Biochemist: What is the target, and where does the binder sit?

Structural biologist: It is a sterol-binding protein from the Bacteroidota/Chlorobiota group, possibly just one domain. The binder, a nanobody, covers a largely helical surface and adjoining loops and strands. Every structure here is a model, and every effect on binding is a computed judgment, never a measurement.

Biochemist: These are the sequences, numbered sequentially along each chain rather than by an antibody scheme.

Target: MAIETLHDLFEAYQKNFVPERAEGIDATFQLHLSGEGGGDFVLRVRDGHLTIEEGVAENPTTTLRASARDWIDLSLGRANPMTLMMTGRLKVSGSIPMATKFQSMFRTG

Starting nanobody: EVQLVESGGGLVQPGGSLRLSCAASGFTISSYMMAWFRQAPGKEREGVSGIIVGNGKTYYADSVKGRFTISSDNAKNTVYLQMNSLRPEDTAVYYCARDNFTPGRLFGLGIDIYWGKGTLVTVSS

In silico complex, binder last:
Amino acid sequence: MAIETLHDLFEAYQKNFVPERAEGIDATFQLHLSGEGGGDFVLRVRDGHLTIEEGVAENPTTTLRASARDWIDLSLGRANPMTLMMTGRLKVSGSIPMATKFQSMFRTG
Amino acid sequence: EVQLVESGGGLVQPGGSLRLSCAASGFTISSYMMAWFRQAPGKEREGVSGIIVGNGKTYYADSVKGRFTISSDNAKNTVYLQMNSLRPEDTAVYYCARDNFTPGRLFGLGIDIYWGKGTLVTVSS
Repeated sequence: MAIETLHDLFEAYQKNFVPERAEGIDATFQLHLSGEGGGDFVLRVRDGHLTIEEGVAENPTTTLRASARDWIDLSLGRANPMTLMMTGRLKVSGSIPMATKFQSMFRTG
Repeated sequence: EVQLVESGGGLVQPGGSLRLSCAASGFTISSYMMAWFRQAPGKEREGVSGIIVGNGKTYYADSVKGRFTISSDNAKNTVYLQMNSLRPEDTAVYYCARDNFTPGRLFGLGIDIYWGKGTLVTVSS
């Protein structure tokens, strides 16, 4: 499965999302992804559903900032998130525990 | 079970020193990158210092370079942060962290990092 763009990545998020692992979660993740192919995206987890829309949420649970390239690499296991945070290439505000829990809602593989 | 327990935080005057400790259990630190992060109220959690314990390579944020020293003691399975010449802007909760990175694991999103509960450092007159 070739994932080269954010569109490819977000399709893969939707395909691999596991509703049972998101039970009882109501969270909004704001992504601000810079660089070529980037943009602002709102990922909402509610009632066991994941929705992904371009835009800016008023009061997100967690905000994440990175380049689009780094975000794709992180999502594909090509970049270590702790290294990205240490070097300022990944910035996270709001709920860190919820950002960690978000990963657990997807099939790994 | 992976656990990280920070200690050594407290109230200190500007120019003072503190030594933070992070006692790890459930894994051997020599196989991992260990780090200190900090977060002040209303701000982003930011990296302070890191160490790749196996080879001793260290990292420091520019704001702490020359004042803070990270080290490890493999026999005690513990990482330390020596903080000297403390300033009011160093006030934050300090968190010990271990990476949980697996190269090639799909959807390793966000912050798959083991965090301690944190220890408060207050630098004030």

Each step modifies the incumbent, the best design so far. We begin in the binder's CDR3 loop with F107Q and L109I. F107 rests on target A12, Y13, N16 and F106, and L109 on target Y13, S75, F102 and F106. How does the interaction change?

Structural biologist: It is predicted to stay about level, so neither swap is kept. Q107 trades its packing for a hydrogen bond to target Q103, while I109 still lies among the target's aromatic rings. Gains and losses may cancel.

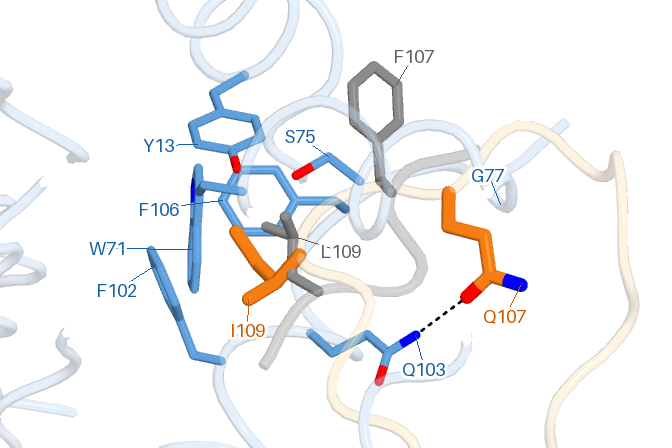
L109I and F107Q near target Y13, W71, F102 and Q103, with old side chains gray, new ones orange and target residues blue. Each close-up shows one of several predicted models, with close polar atoms joined by dashes; a bond that most other predictions lack is treated as absent in the text.

Biochemist: Next in CDR3 are G110S and I111F. G110 only grazes the target, while I111 contacts target M85, V92 and A99. Does this loosen the hold?

Structural biologist: No, the predicted hold is essentially unaffected, and the incumbent stays. S110 adds little, and F111 reaches target L64, W71 and L90 but leaves M85 and V92. That hydrophobic patch seems to accommodate a ring without rewarding it.

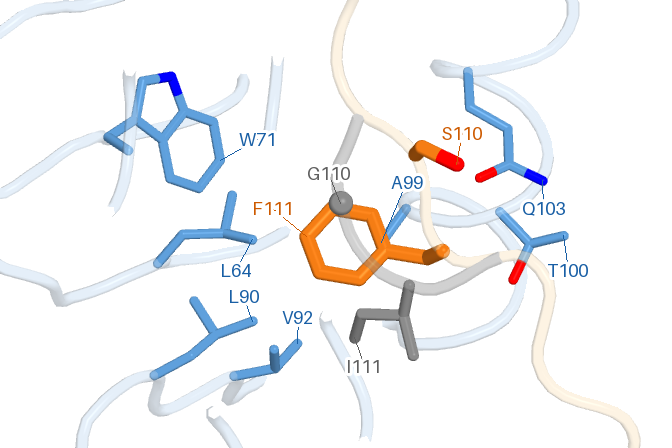
I111F and G110S with target L64, W71, L90 and A99.

Biochemist: Now G104Y, L109K and D112G, all in CDR3. G104 bonds to target G77 through its backbone, L109 sits among the aromatics, and D112 hydrogen-bonds to target Q103. Is this likely to be harmful?

Structural biologist: Yes, likely harmful, and it is dropped. Y104 keeps the backbone bond, but K109 and G112 merely brush target Q103. A charged lysine plausibly suits the aromatic pocket poorly, though three simultaneous swaps blur the blame.

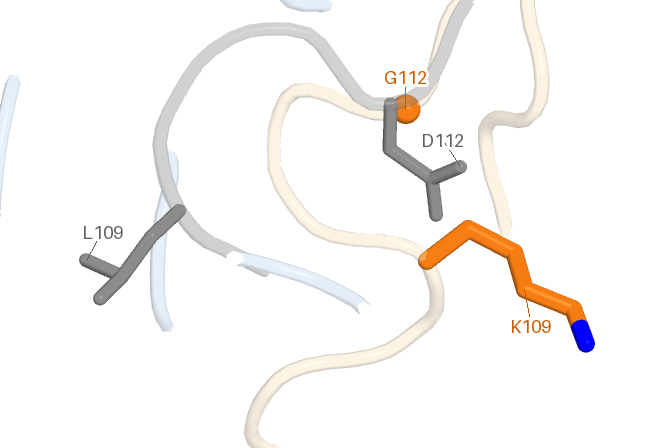
L109K and D112G, with the old binder laid onto the new pose and no target residue close enough to draw.

Biochemist: What would you expect from L106I and I113P? In CDR3, L106 leans on target L76, and I113 on target M82.

Structural biologist: Expect roughly unchanged binding, so the incumbent remains. Both replacements are nonpolar and keep the same partners, which probably explains the tie.

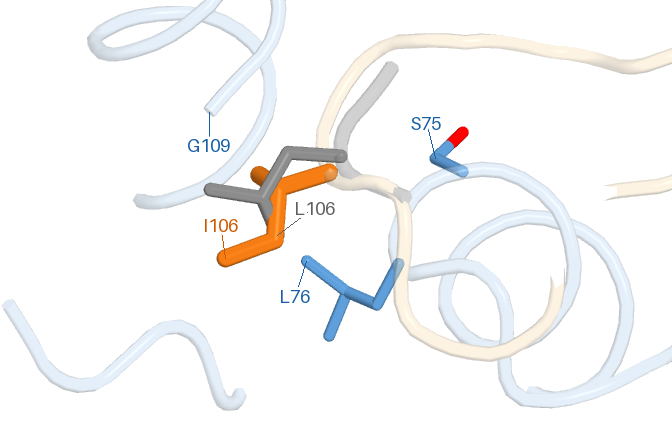
L106I beside target S75, L76 and G109.

Biochemist: Take R105K, L109Y and I113N. CDR3's R105 skims the target, L109 occupies the aromatic pocket, and I113 touches target M82. Is that bad news?

Structural biologist: Yes, predicted binding suffers, and the swaps are discarded. K105 meets target G109, but Y109 leaves the aromatics for target L74, S75, P81 and Q103, and N113 has no lasting contact. Tyrosine may be too large for the pocket, and asparagine too polar for methionine.

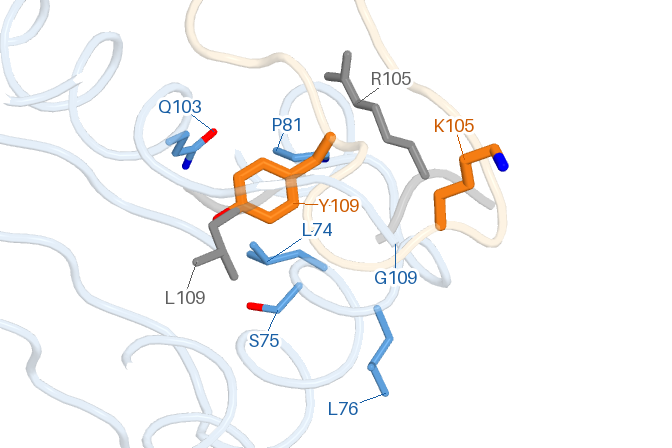
L109Y and R105K near target L74, S75, P81 and G109, with the old binder laid onto the new pose.

Biochemist: Consider L109P with G110N, replacing the pocket leucine and the glycine that grazes target L74. True or false: this outperforms the incumbent.

Structural biologist: True, by prediction, and it becomes the incumbent. P109 nestles against target Y13, W71, F102, Q103 and F106, while N110 packs against target L74 and hydrogen-bonds to its backbone. Proline's ring suits aromatic faces and may stiffen the loop, but either swap could be responsible.

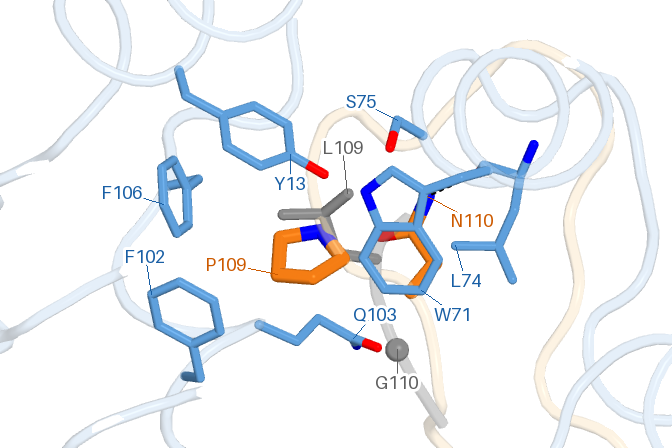
L109P and G110N with target Y13, W71, L74, F102 and F106.

Biochemist: How do F101Y and L106I alter the interaction? F101, in CDR3, covers target G77, A79, N80 and P81, and L106 now touches target T108.

Structural biologist: The modelled interaction is much the same, and neither is adopted. Y101 keeps that packing and adds a hydrogen bond to the backbone of target G77, while I106 makes only glancing contact. The ring seems to matter more than the hydroxyl.

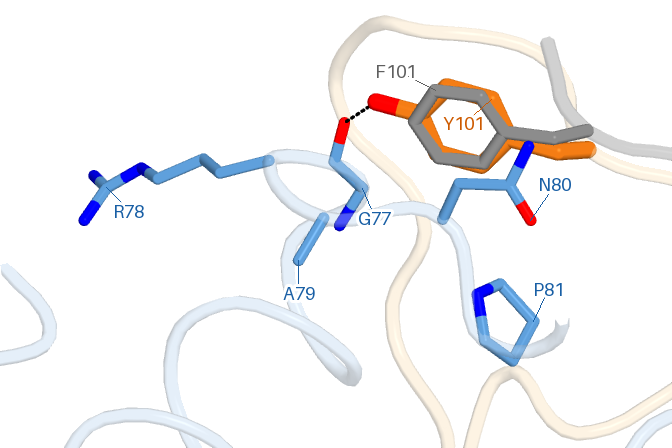
F101Y against target G77, A79, N80 and P81.

Biochemist: G50, in the binder's CDR2, hardly reaches target M86. Does G50R reduce the hold?

Structural biologist: No, the predicted hold becomes firmer, and R50 is carried forward. It lies against target M86 without any salt bridge, so the likely benefit is its long side chain filling space that glycine left empty.

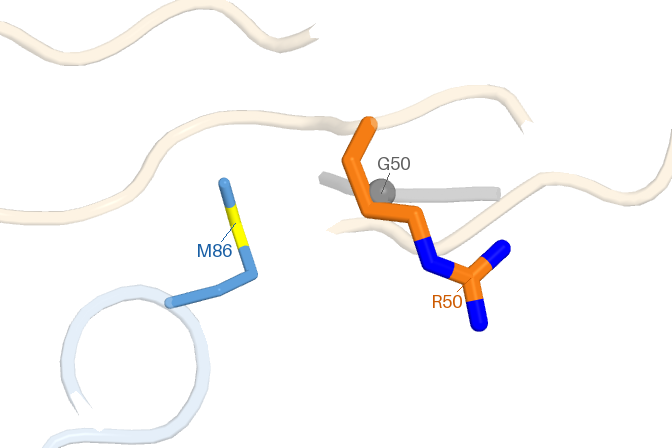
G50R next to target M86.

Biochemist: Then come R105P, N110G and I113V. R105 brushes target T108 and G109, N110 engages target L74 and Q103, and I113 rests on target P81 and M82. Are they likely to hurt?

Structural biologist: Yes, likely very harmful, and all are dropped. None of the new residues keeps a stable contact. Shorter side chains remove packing, and proline might distort the loop, but the causes cannot be separated.

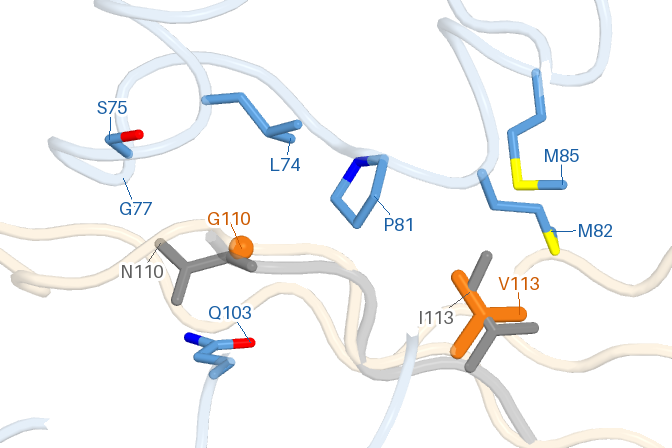
N110G and I113V with target L74, P81, M82 and Q103.

Biochemist: What would you expect from R105K, L106F and F107M? R105 and L106 only skim the target, whereas F107 contacts target L9, A12, Y13, N16 and L76.

Structural biologist: Expect stronger binding, probably, and all three join the incumbent. The loop rearranges: binder F106 takes over target A12, Y13 and N16 and makes a backbone bond to target G109. M107 bonds through its backbone to target S75 and Q103, while K105 stays peripheral. The ring on that helix thus comes from a different position, apparently allowing better backbone pairing, even though N110 loses its hydrogen bond.

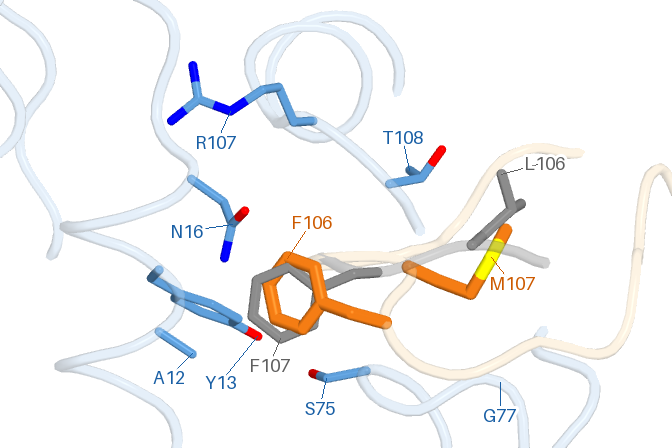
F107M and L106F near target A12, Y13, N16 and S75.

Biochemist: D112 now makes only faint contact with target P81, T100 and Q103. Is D112W bad news?

Structural biologist: No, the prediction is neutral, and D112 stays. W112 settles on target T100 and S104, but the binder's framework residues R45 and W115 lose target I96. The added bulk may simply trade one contact for another.

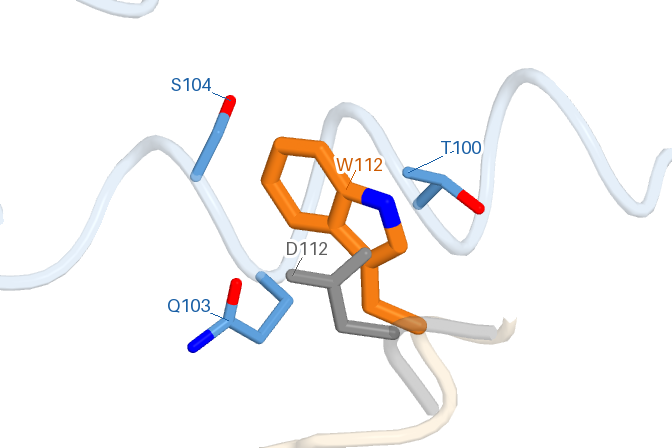
D112W with target T100, Q103 and S104.

Biochemist: Try Y59F, P103T and F106L. Y59, in CDR2, touches target M86 and T87, P103 in CDR3 grazes target G77, and binder F106 covers target A12, Y13 and N16. True or false: this beats the incumbent.

Structural biologist: False, it is predicted to underperform and is set aside. F59 keeps only target M86, T103 has no consistent partner, and L106 shifts to target T108. M107 also loses its backbone bonds. I suspect the missing ring at 106, though this step doesn't isolate it.

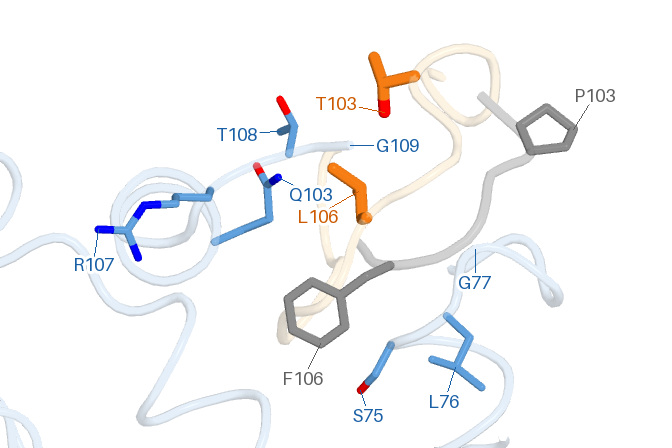
F106L and P103T near target G77, T108 and G109.

Biochemist: And F106V alone, replacing that same ring on the target helix? What happens to the interaction?

Structural biologist: It is diminished in the model, so binder F106 stays. V106 makes only passing contacts, and M107 again loses both backbone bonds. With no other swap involved, this suggests the ring both covers the helix and positions its neighbor.

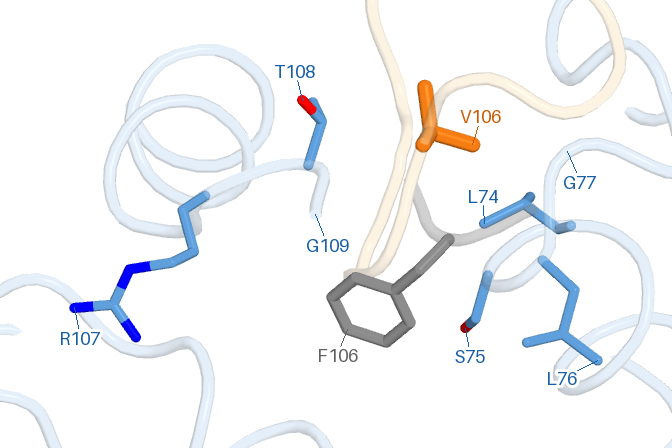
F106V near target S75, L76, G77 and T108.

Biochemist: Binder P109 sits against target Y13, W71, F102, Q103 and F106. Does P109A weaken the hold?

Structural biologist: Yes, the predicted hold is reduced, and proline is retained. A109 still touches target Y13, W71 and F102, but loses Q103 and F106. Alanine probably underfills the pocket and restrains the loop less.

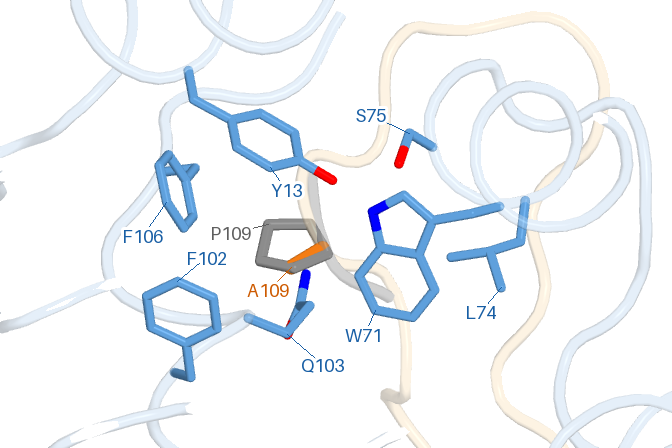
P109A among target Y13, W71, F102, Q103 and F106.

Biochemist: D99, in CDR3, hydrogen-bonds to target N80 and touches target M82. Is D99Q likely to be harmful?

Structural biologist: Yes, likely harmful, so D99 remains. Q99 keeps both interactions, and the contacts therefore don't explain the loss. Aspartate's charge or shorter reach might matter.

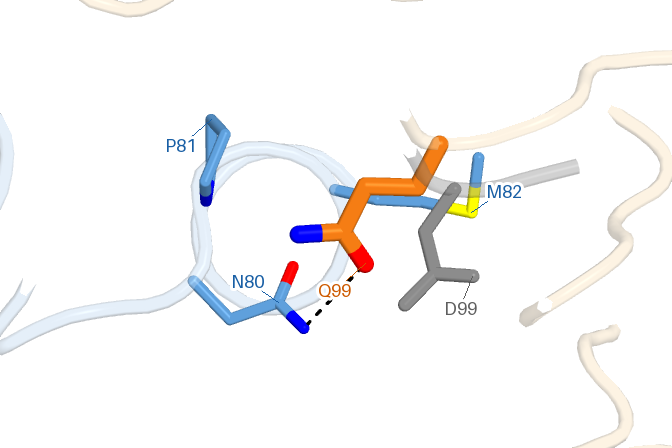
D99Q with target N80, P81 and M82.

Biochemist: What would you expect from F101I with G108S? F101 covers target G77, A79, N80 and P81, while G108, also in CDR3, makes backbone hydrogen bonds to target S75.

Structural biologist: Expect much weaker binding, and neither swap is kept. I101 scarcely reaches target N80. S108 touches target F106 but gives up the backbone-to-backbone bond with S75, and binder F106 and M107 each lose a hydrogen bond too. Losing a flat ring and crowding a glycine position could both contribute.

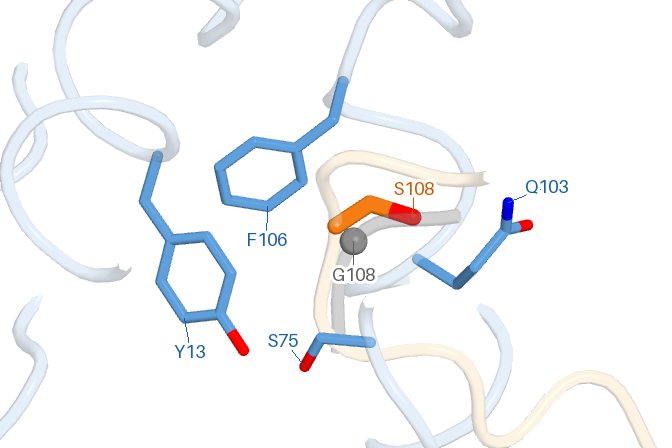
G108S near target Y13, S75, Q103 and F106.

Biochemist: Which design comes out best overall?

Structural biologist: The one carrying G50R, R105K, L106F, F107M, L109P and G110N. It is predicted to bind far better than the start, with a confidently modelled interface.

Final nanobody: EVQLVESGGGLVQPGGSLRLSCAASGFTISSYMMAWFRQAPGKEREGVSRIIVGNGKTYYADSVKGRFTISSDNAKNTVYLQMNSLRPEDTAVYYCARDNFTPGKFMGPNIDIYWGKGTLVTVSS

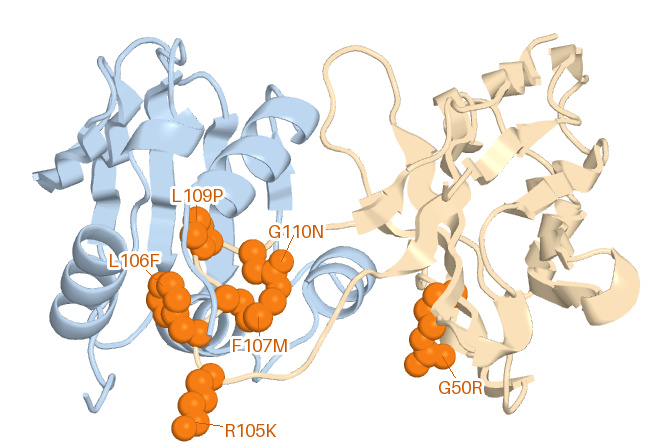
The whole final complex, with the target pale blue, the binder pale orange and side chains that differ from the start as orange spheres.

Biochemist: So what does this target want from a binder?

Structural biologist: The predictions favor nonpolar packing supported by backbone hydrogen bonds. In CDR3, they favor an aromatic ring at 101 over target G77 to P81, phenylalanine at 106 against target A12, Y13 and N16, and a compact nonpolar residue at 109, preferably proline, in the aromatic pocket. M107 and G108 pair with target S75, N110 rests on target L74 and P81, and aspartate at 99 meets target N80. Positions 111 and 113 appear to suit nonpolar side chains.

The target's M82, M85 and M86 are covered by binder M33, A35, F37, Y59 and W115, and arginine at 50 is favored over glycine there.

The predictions argue against valine at 106 once the loop has rearranged, alanine at 109 and glutamine at 99. With less certainty, because the swaps came in groups, avoid lysine or tyrosine at 109, losing the ring at 101, adding a side chain at 108, and shortening 110 and 113 together. Extra bulk at 111 or 112 brings no predicted gain.